Designing a small helical binder for a bacterial ArsR family regulator

Near the start of the target chain sat a distinctive glutamate, its negative charge on the edge of a largely hydrophobic helical surface. That surface belonged to a bacterial ArsR family transcriptional regulator, and our binder was a 67-residue miniprotein with three helices.

The target sequence: MNIEGLKTEIQQVSLILKSLSNPKRLTALCAMCEGEKSVGELEGIVGISQSALSQHLAKMREDNLVKTRRDAQTIYYSVSHPHVLDMIEYLSELCARNANSKAASPEA

The starting binder: SNLSPEERAEAIMENMAELMIRLIEYQASMMADREAREKGLSEEEREKLRAKIFLALLELVSEAANQ

In silico complex, binder last:
Amino acid sequence: MNIEGLKTEIQQVSLILKSLSNPKRLTALCAMCEGEKSVGELEGIVGISQSALSQHLAKMREDNLVKTRRDAQTIYYSVSHPHVLDMIEYLSELCARNANSKAASPEA
Amino acid sequence: SNLSPEERAEAIMENMAELMIRLIEYQASMMADREAREKGLSEEEREKLRAKIFLALLELVSEAANQ
């Protein structure tokens, strides 16, 4: 058994995981879980300058995590990869249950 | 109660190292299960595939996290 047929998916999943590790990108992605957001809406939620936010959004768009829709002068961002929503939901569930993990310290 | 996007992100970030390992395990299992169903893999073949996917994801994520 080889993973050749899964290589593209594994690479894409790794890019999602890397972005989820960035606090500002994670916050933006969480905001987009509810639906598309304009840059102005994301700026207010993430709490950084529009220039800094635009750099994060550009990287995530380059990584195929988000997509854009233009409506006149407004650009809306949304999650373009179906796994992003599933992963954030999974993380939220684990985070809520994480109280157990500190009691399970394995000896090495 | 429902967390704001910022509150959700903060909670996840506080536990990111631990949660990342669990998320990688989950993703590897999902991919291996799907391939097993589509290709009729045995349980042994599925587990070997899951382990390969897990290691590949772990390596890719760990290299980026160190940079």

The glutamate, target Glu9, formed a salt bridge with binder Arg34. The binder's first helix lay against target Leu26 and Cys30, its second crossed Leu17, Met87 and Leu91, and its third ran beside Ile10 and Ser14. All structures and binding effects here were computed, and none was tested at the bench. Each mutant carried substitutions in the binder and was compared with the baseline, the best design up to that point.

1. The short version for leucine 19 to isoleucine, arginine 34 to leucine and leucine 60 to phenylalanine: likely much worse binding. On the second helix, Ile19 kept target Leu91 but lost Leu94, and uncharged Leu34 could not pair with target Glu9. On the third, Phe60 added target Ile10 to its Ser14 contact. The losses plausibly outweighed that gain, though no substitution could be blamed alone.

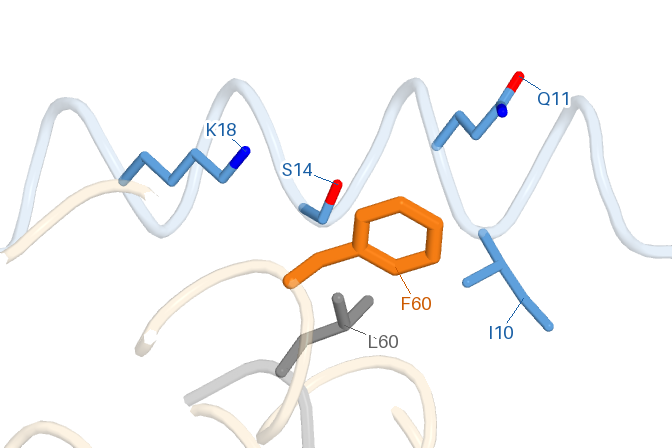
Leucine 60 to phenylalanine near target Ile10 and Ser14, with the old side chain gray, the new one orange and target residues blue. The close-ups each come from a single predicted structure, whose polar contacts are dashed; the description keeps to bonds found in a majority of the models.

2. In this model, glutamate 35 to tyrosine appeared to leave the binder better at binding the target. Glu35, on the second helix, had met only target Leu6, whereas the tyrosine also reached Met1 and Asn2. A broad ring probably covered this partly greasy end of the target better than a carboxylate did. This mutant became the baseline.

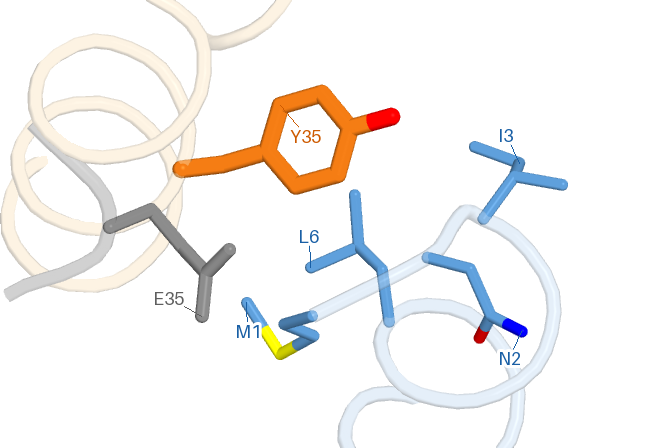
Glutamate 35 to tyrosine, with target Met1, Asn2 and Leu6.

3. Predicted binding strength for the arginine 34 to glycine mutant seemed lower than for the baseline. The salt bridge to target Glu9 vanished, and added contacts between the third helix and target Met1 did not compensate. Leucine had lost the same bridge, suggesting that the charge mattered, although glycine may also have loosened the helix.

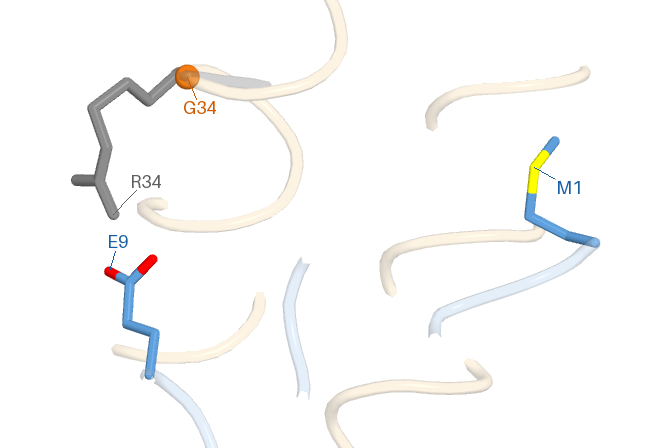
Arginine 34 to glycine, with target Met1 and Glu9.

4. For methionine 16 to lysine, glutamine 27 to methionine and lysine 52 to glutamate, the verdict was likely better binding. On the second helix, Lys16 stayed against target Ser21 and added a hydrogen bond to its backbone. Met27 kept target Val13 and Met87 and gained His83, perhaps suiting that nonpolar patch better than an amide. Position 52 had no stable contact before or after. The three shared the credit and entered the baseline together.

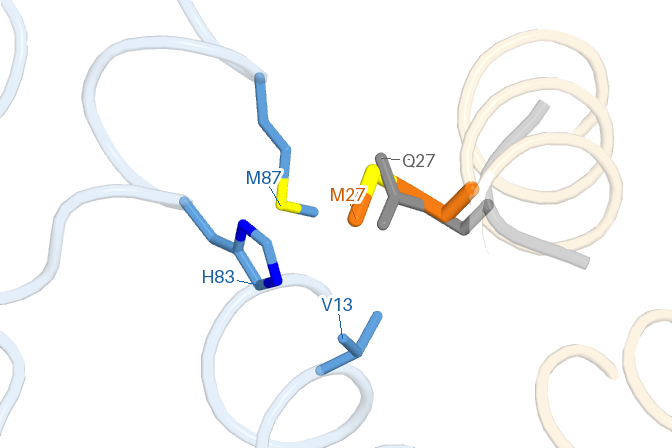
Glutamine 27 to methionine, with target Val13, His83 and Met87.

5. Leucine 23 to phenylalanine appeared, in the model, to leave the binder far worse at binding. Leu23, midway along the second helix, had nestled among target Leu17, Met87 and Leu91. The phenylalanine lost Leu91, while binder Met20, Met27 and Met31 each gave up a partner. The ring was probably too bulky and disturbed the surrounding fit.

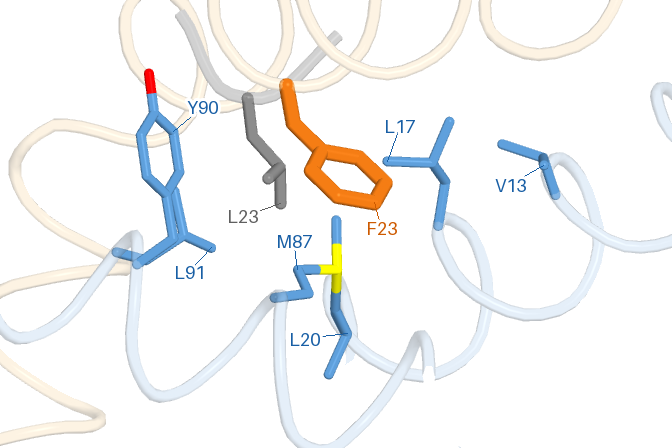
Leucine 23 to phenylalanine, among target Leu17, Met87, Tyr90 and Leu91.

6. With leucine 23 to alanine, methionine 30 to arginine and leucine 60 to glutamate, computed binding fell below the baseline. Ala23 only grazed the hydrophobic cluster that leucine had filled. Arg30 gained a salt bridge to target Asp86, and Glu60 remained against target Ser14. Alanine was not tested alone, but together with the phenylalanine result it suggested a pocket sized for leucine.

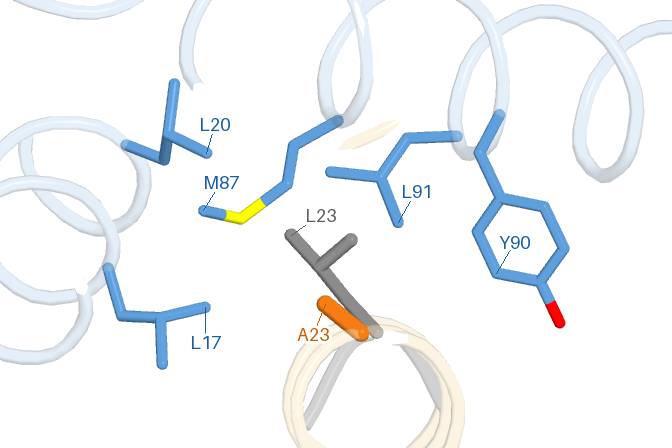
Leucine 23 to alanine, with target Leu17, Met87, Tyr90 and Leu91.

7. Proline 5 to methionine, asparagine 15 to tyrosine and leucine 49 to valine came down to this: likely far worse binding. Pro5, on the first helix, had rested against target Cys30, Ala31 and Glu34, and methionine held none of them. Tyr15, in a loop, found target Asn98, while Val49 traded target Leu6 for Met1 and Ile3. Losing the first helix's foothold was one plausible cause.

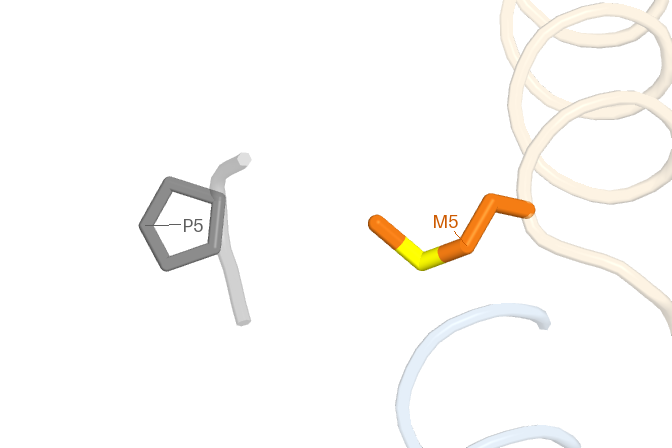
Proline 5 to methionine, with the old binder laid onto the new pose and no target residue near enough to draw.

8. In the model, alanine 9 to glutamine, leucine 19 to methionine and tyrosine 26 to methionine left a poorer binder. Yet each kept its old partners and reached further: Gln9 to target Pro23, Met19 to target Leu91, and Met26 to target Met87. Binder Pro5, Met20 and Met31 lost contacts elsewhere, but the cause of the decline remained unclear.

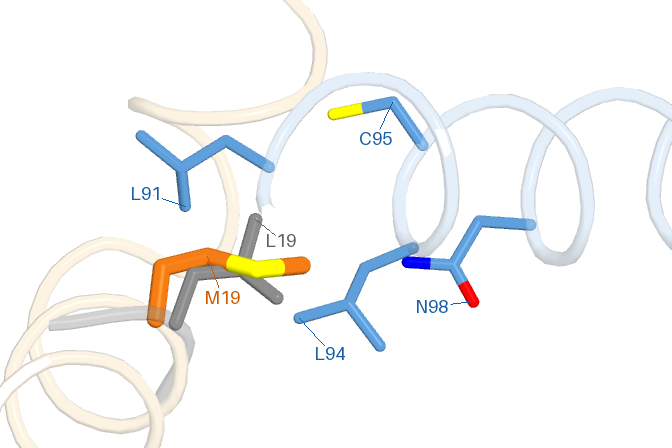
Leucine 19 to methionine, with target Leu91, Leu94 and Cys95.

9. Predicted binding for arginine 22 to alanine seemed level with the baseline. The arginine had leaned on target Leu94 from the second helix, while alanine merely brushed Leu94 and Tyr90. That contact apparently contributed little overall, and the baseline kept its arginine.

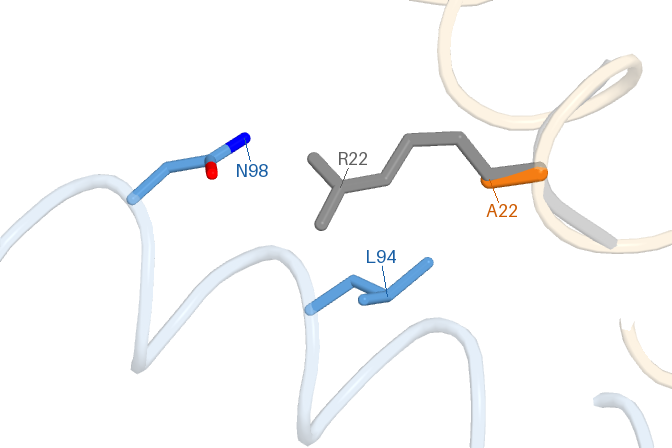
Arginine 22 to alanine, with target Leu94 and Asn98.

10. In brief, tyrosine 35 to tryptophan, isoleucine 53 to glutamate and leucine 57 to valine meant likely worse binding. Trp35 met target Met1 and Leu6, as tyrosine had. On the third helix, Glu53 largely withdrew from target Leu6 and Ile10, and the shorter Val57 lost target Ser14 and Leu17. Charge and reduced reach probably both suited this hydrophobic stripe poorly.

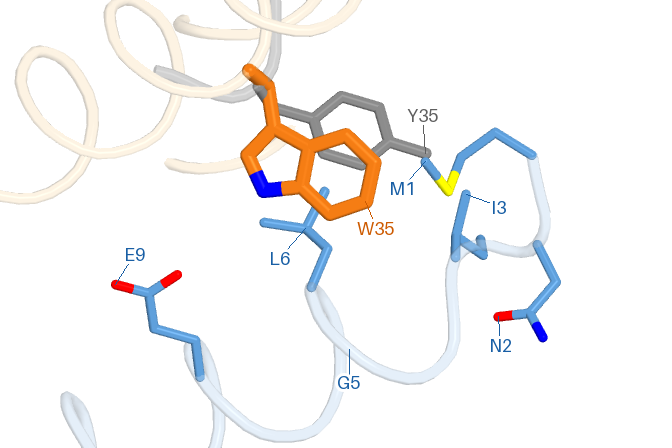
Tyrosine 35 to tryptophan, with target Met1, Asn2 and Leu6.

11. Alanine 9 to glutamate, tyrosine 26 to phenylalanine and leucine 60 to histidine appeared to weaken modeled binding. Ala9 had sat against target Leu26 and Thr27, but glutamate only skimmed Thr27, and binder Pro5 and Met13 also lost partners. Phe26 kept target Tyr90 and added Asp86, while His60 kept target Ser14. A poorly seated first helix may have been responsible.

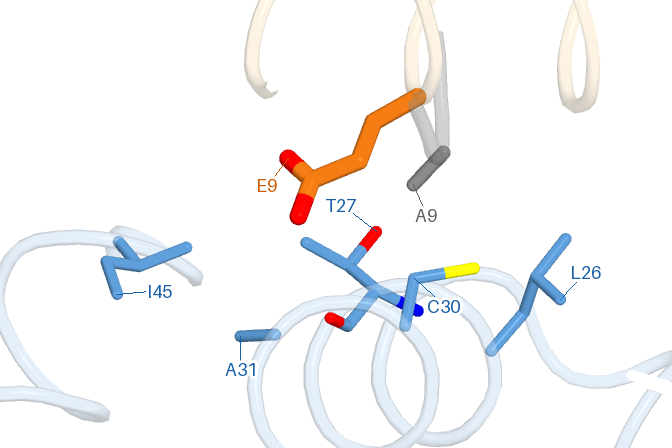
Alanine 9 to glutamate, with target Leu26, Thr27 and Cys30.

12. Computed binding strength for lysine 16 to phenylalanine was lower than the baseline's. The ring touched target Leu20 as well as Ser21, but could not donate lysine's hydrogen bond to the Ser21 backbone. This lone substitution suggested that the polar link was worth more than extra hydrophobic surface.

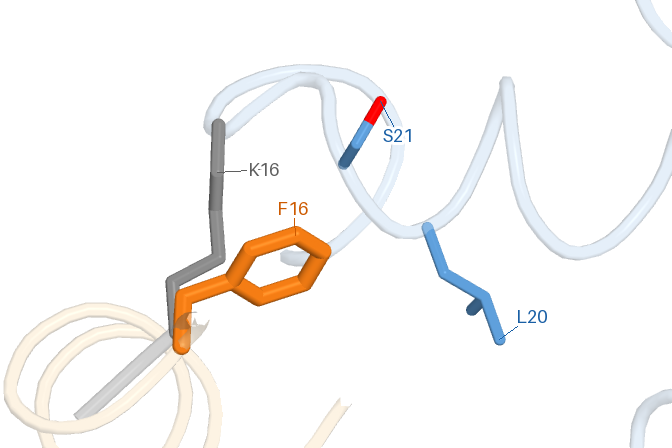
Lysine 16 to phenylalanine, with target Leu20 and Ser21.

13. The short version for leucine 19 to methionine, lysine 48 to glutamate and alanine 65 to isoleucine: likely better binding. Met19 touched target Leu94, just as leucine had. On the third helix, position 48 stayed clear of the target, Ile65 came lightly against target Ser21, and unchanged Val61 gained target Ser14 and Lys18. These small shifts did not clearly explain the gain, and Met19 had also appeared in a losing mutant. All three joined the baseline.

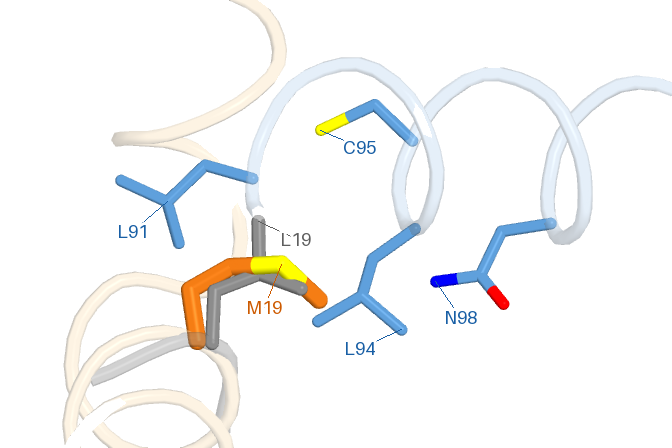
Leucine 19 to methionine, with target Leu91, Leu94 and Asn98.

14. In this model, methionine 31 to valine, lysine 39 to tyrosine and valine 61 to lysine appeared to make binding worse. Val31 kept target Glu9 but fell short of Ile10 and Val13. Lys61 abandoned target Ser14, Leu17 and Lys18, possibly repelled by that last residue. Tyr39 gained target Met1 and a hydrogen bond to the backbone of Asn2, apparently too little in exchange.

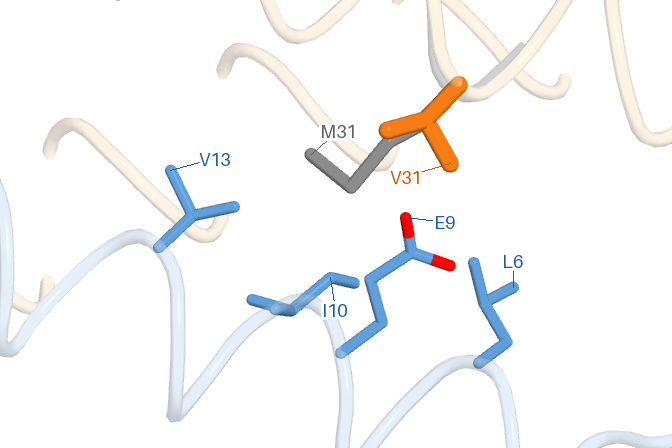
Methionine 31 to valine, with target Glu9, Ile10 and Val13.

15. Against the baseline, predicted binding seemed lower for arginine 22 to valine, tyrosine 26 to phenylalanine and leucine 60 to glutamate. Val22 removed a positive charge near target Arg97 and added a contact with Tyr90. However, Tyr26 had by now formed a hydrogen bond with target Asp86, which phenylalanine, lacking the hydroxyl, lost. Glu60 still met target Ser14. The missing bond may have contributed.

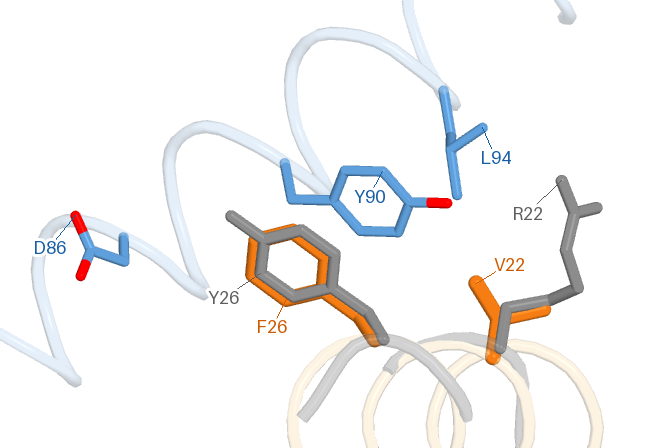
Arginine 22 to valine and tyrosine 26 to phenylalanine, with target Asp86, Tyr90 and Leu94.

16. For alanine 11 to valine, lysine 16 to valine and alanine 56 to methionine, the answer was likely worse binding. Val11 kept target Cys95, and Met56 made fuller contact with target Ile10. Val16 still touched target Ser21 but lost the backbone hydrogen bond, echoing the phenylalanine result and offering the most plausible explanation.

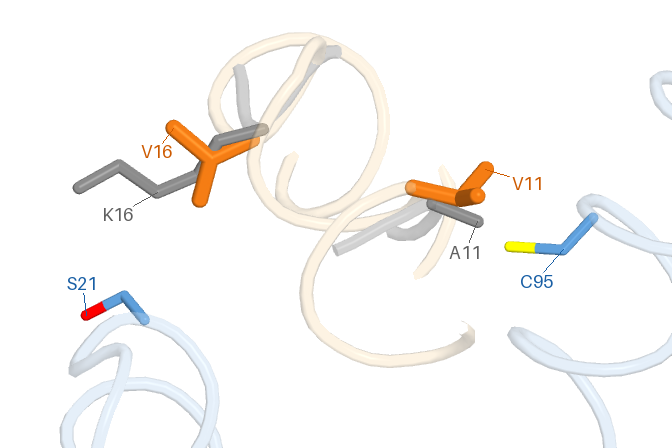
Lysine 16 to valine and alanine 11 to valine, with target Ser21 and Cys95.

17. Glutamate 6 to methionine, tyrosine 26 to proline and valine 61 to glutamine appeared to leave a much poorer binder in the model. Met6 loosened the first helix's contact with target Ile45, and Gln61 kept target Leu17 but lost Ser14 and Lys18. Pro26 lost the hydrogen bond to target Asp86 and, lacking a backbone amide hydrogen, may have distorted the second helix.

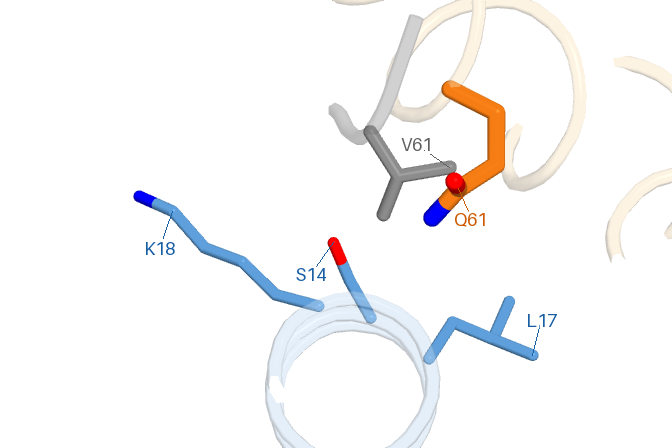
Valine 61 to glutamine, with target Ser14, Leu17 and Lys18.

The best design overall was mutant 13, with a confidently modeled interface and predicted binding far better than at the start. It carried Lys16, Met19, Met27, Tyr35, Glu48, Glu52 and Ile65.

The final binder: SNLSPEERAEAIMENKAEMMIRLIEYMASMMADRYAREKGLSEEEREELRAEIFLALLELVSEAINQ

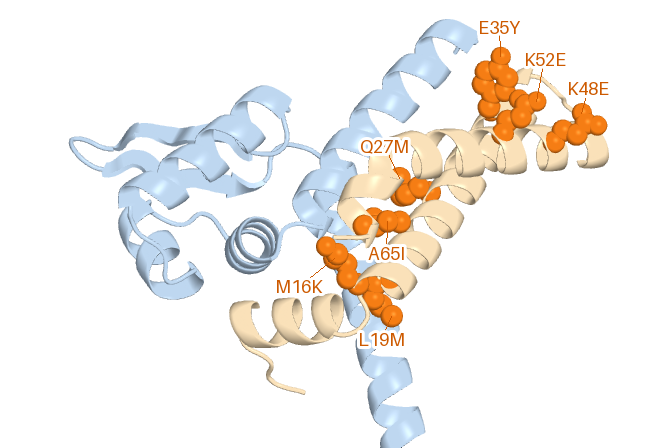
The final complex, with the target pale blue, the binder pale orange and side chains differing from the start as orange spheres.

So what did this target want? The predictions favored a closely fitted hydrophobic center, with binder Leu23 against target Leu17, Met87 and Leu91, and a tyrosine at binder position 35 covering the start of the target chain. Around these, they favored binder Arg34 pairing with target Glu9 and binder Lys16 bonding to the target Ser21 backbone. Binder Arg22 seemed dispensable.

With less certainty, because these positions changed only in combination, they favored binder Tyr26 beside target Asp86 and Tyr90, flexible methionines at 27 and 31, compact Pro5 and Ala9 on the first helix, and nonpolar Ile53, Leu57 and Val61 along the third. They argued against resizing position 23, putting charge into those nonpolar contacts, placing proline in the middle of a helix, and trading the polar links at 16 and 34 for hydrophobic bulk.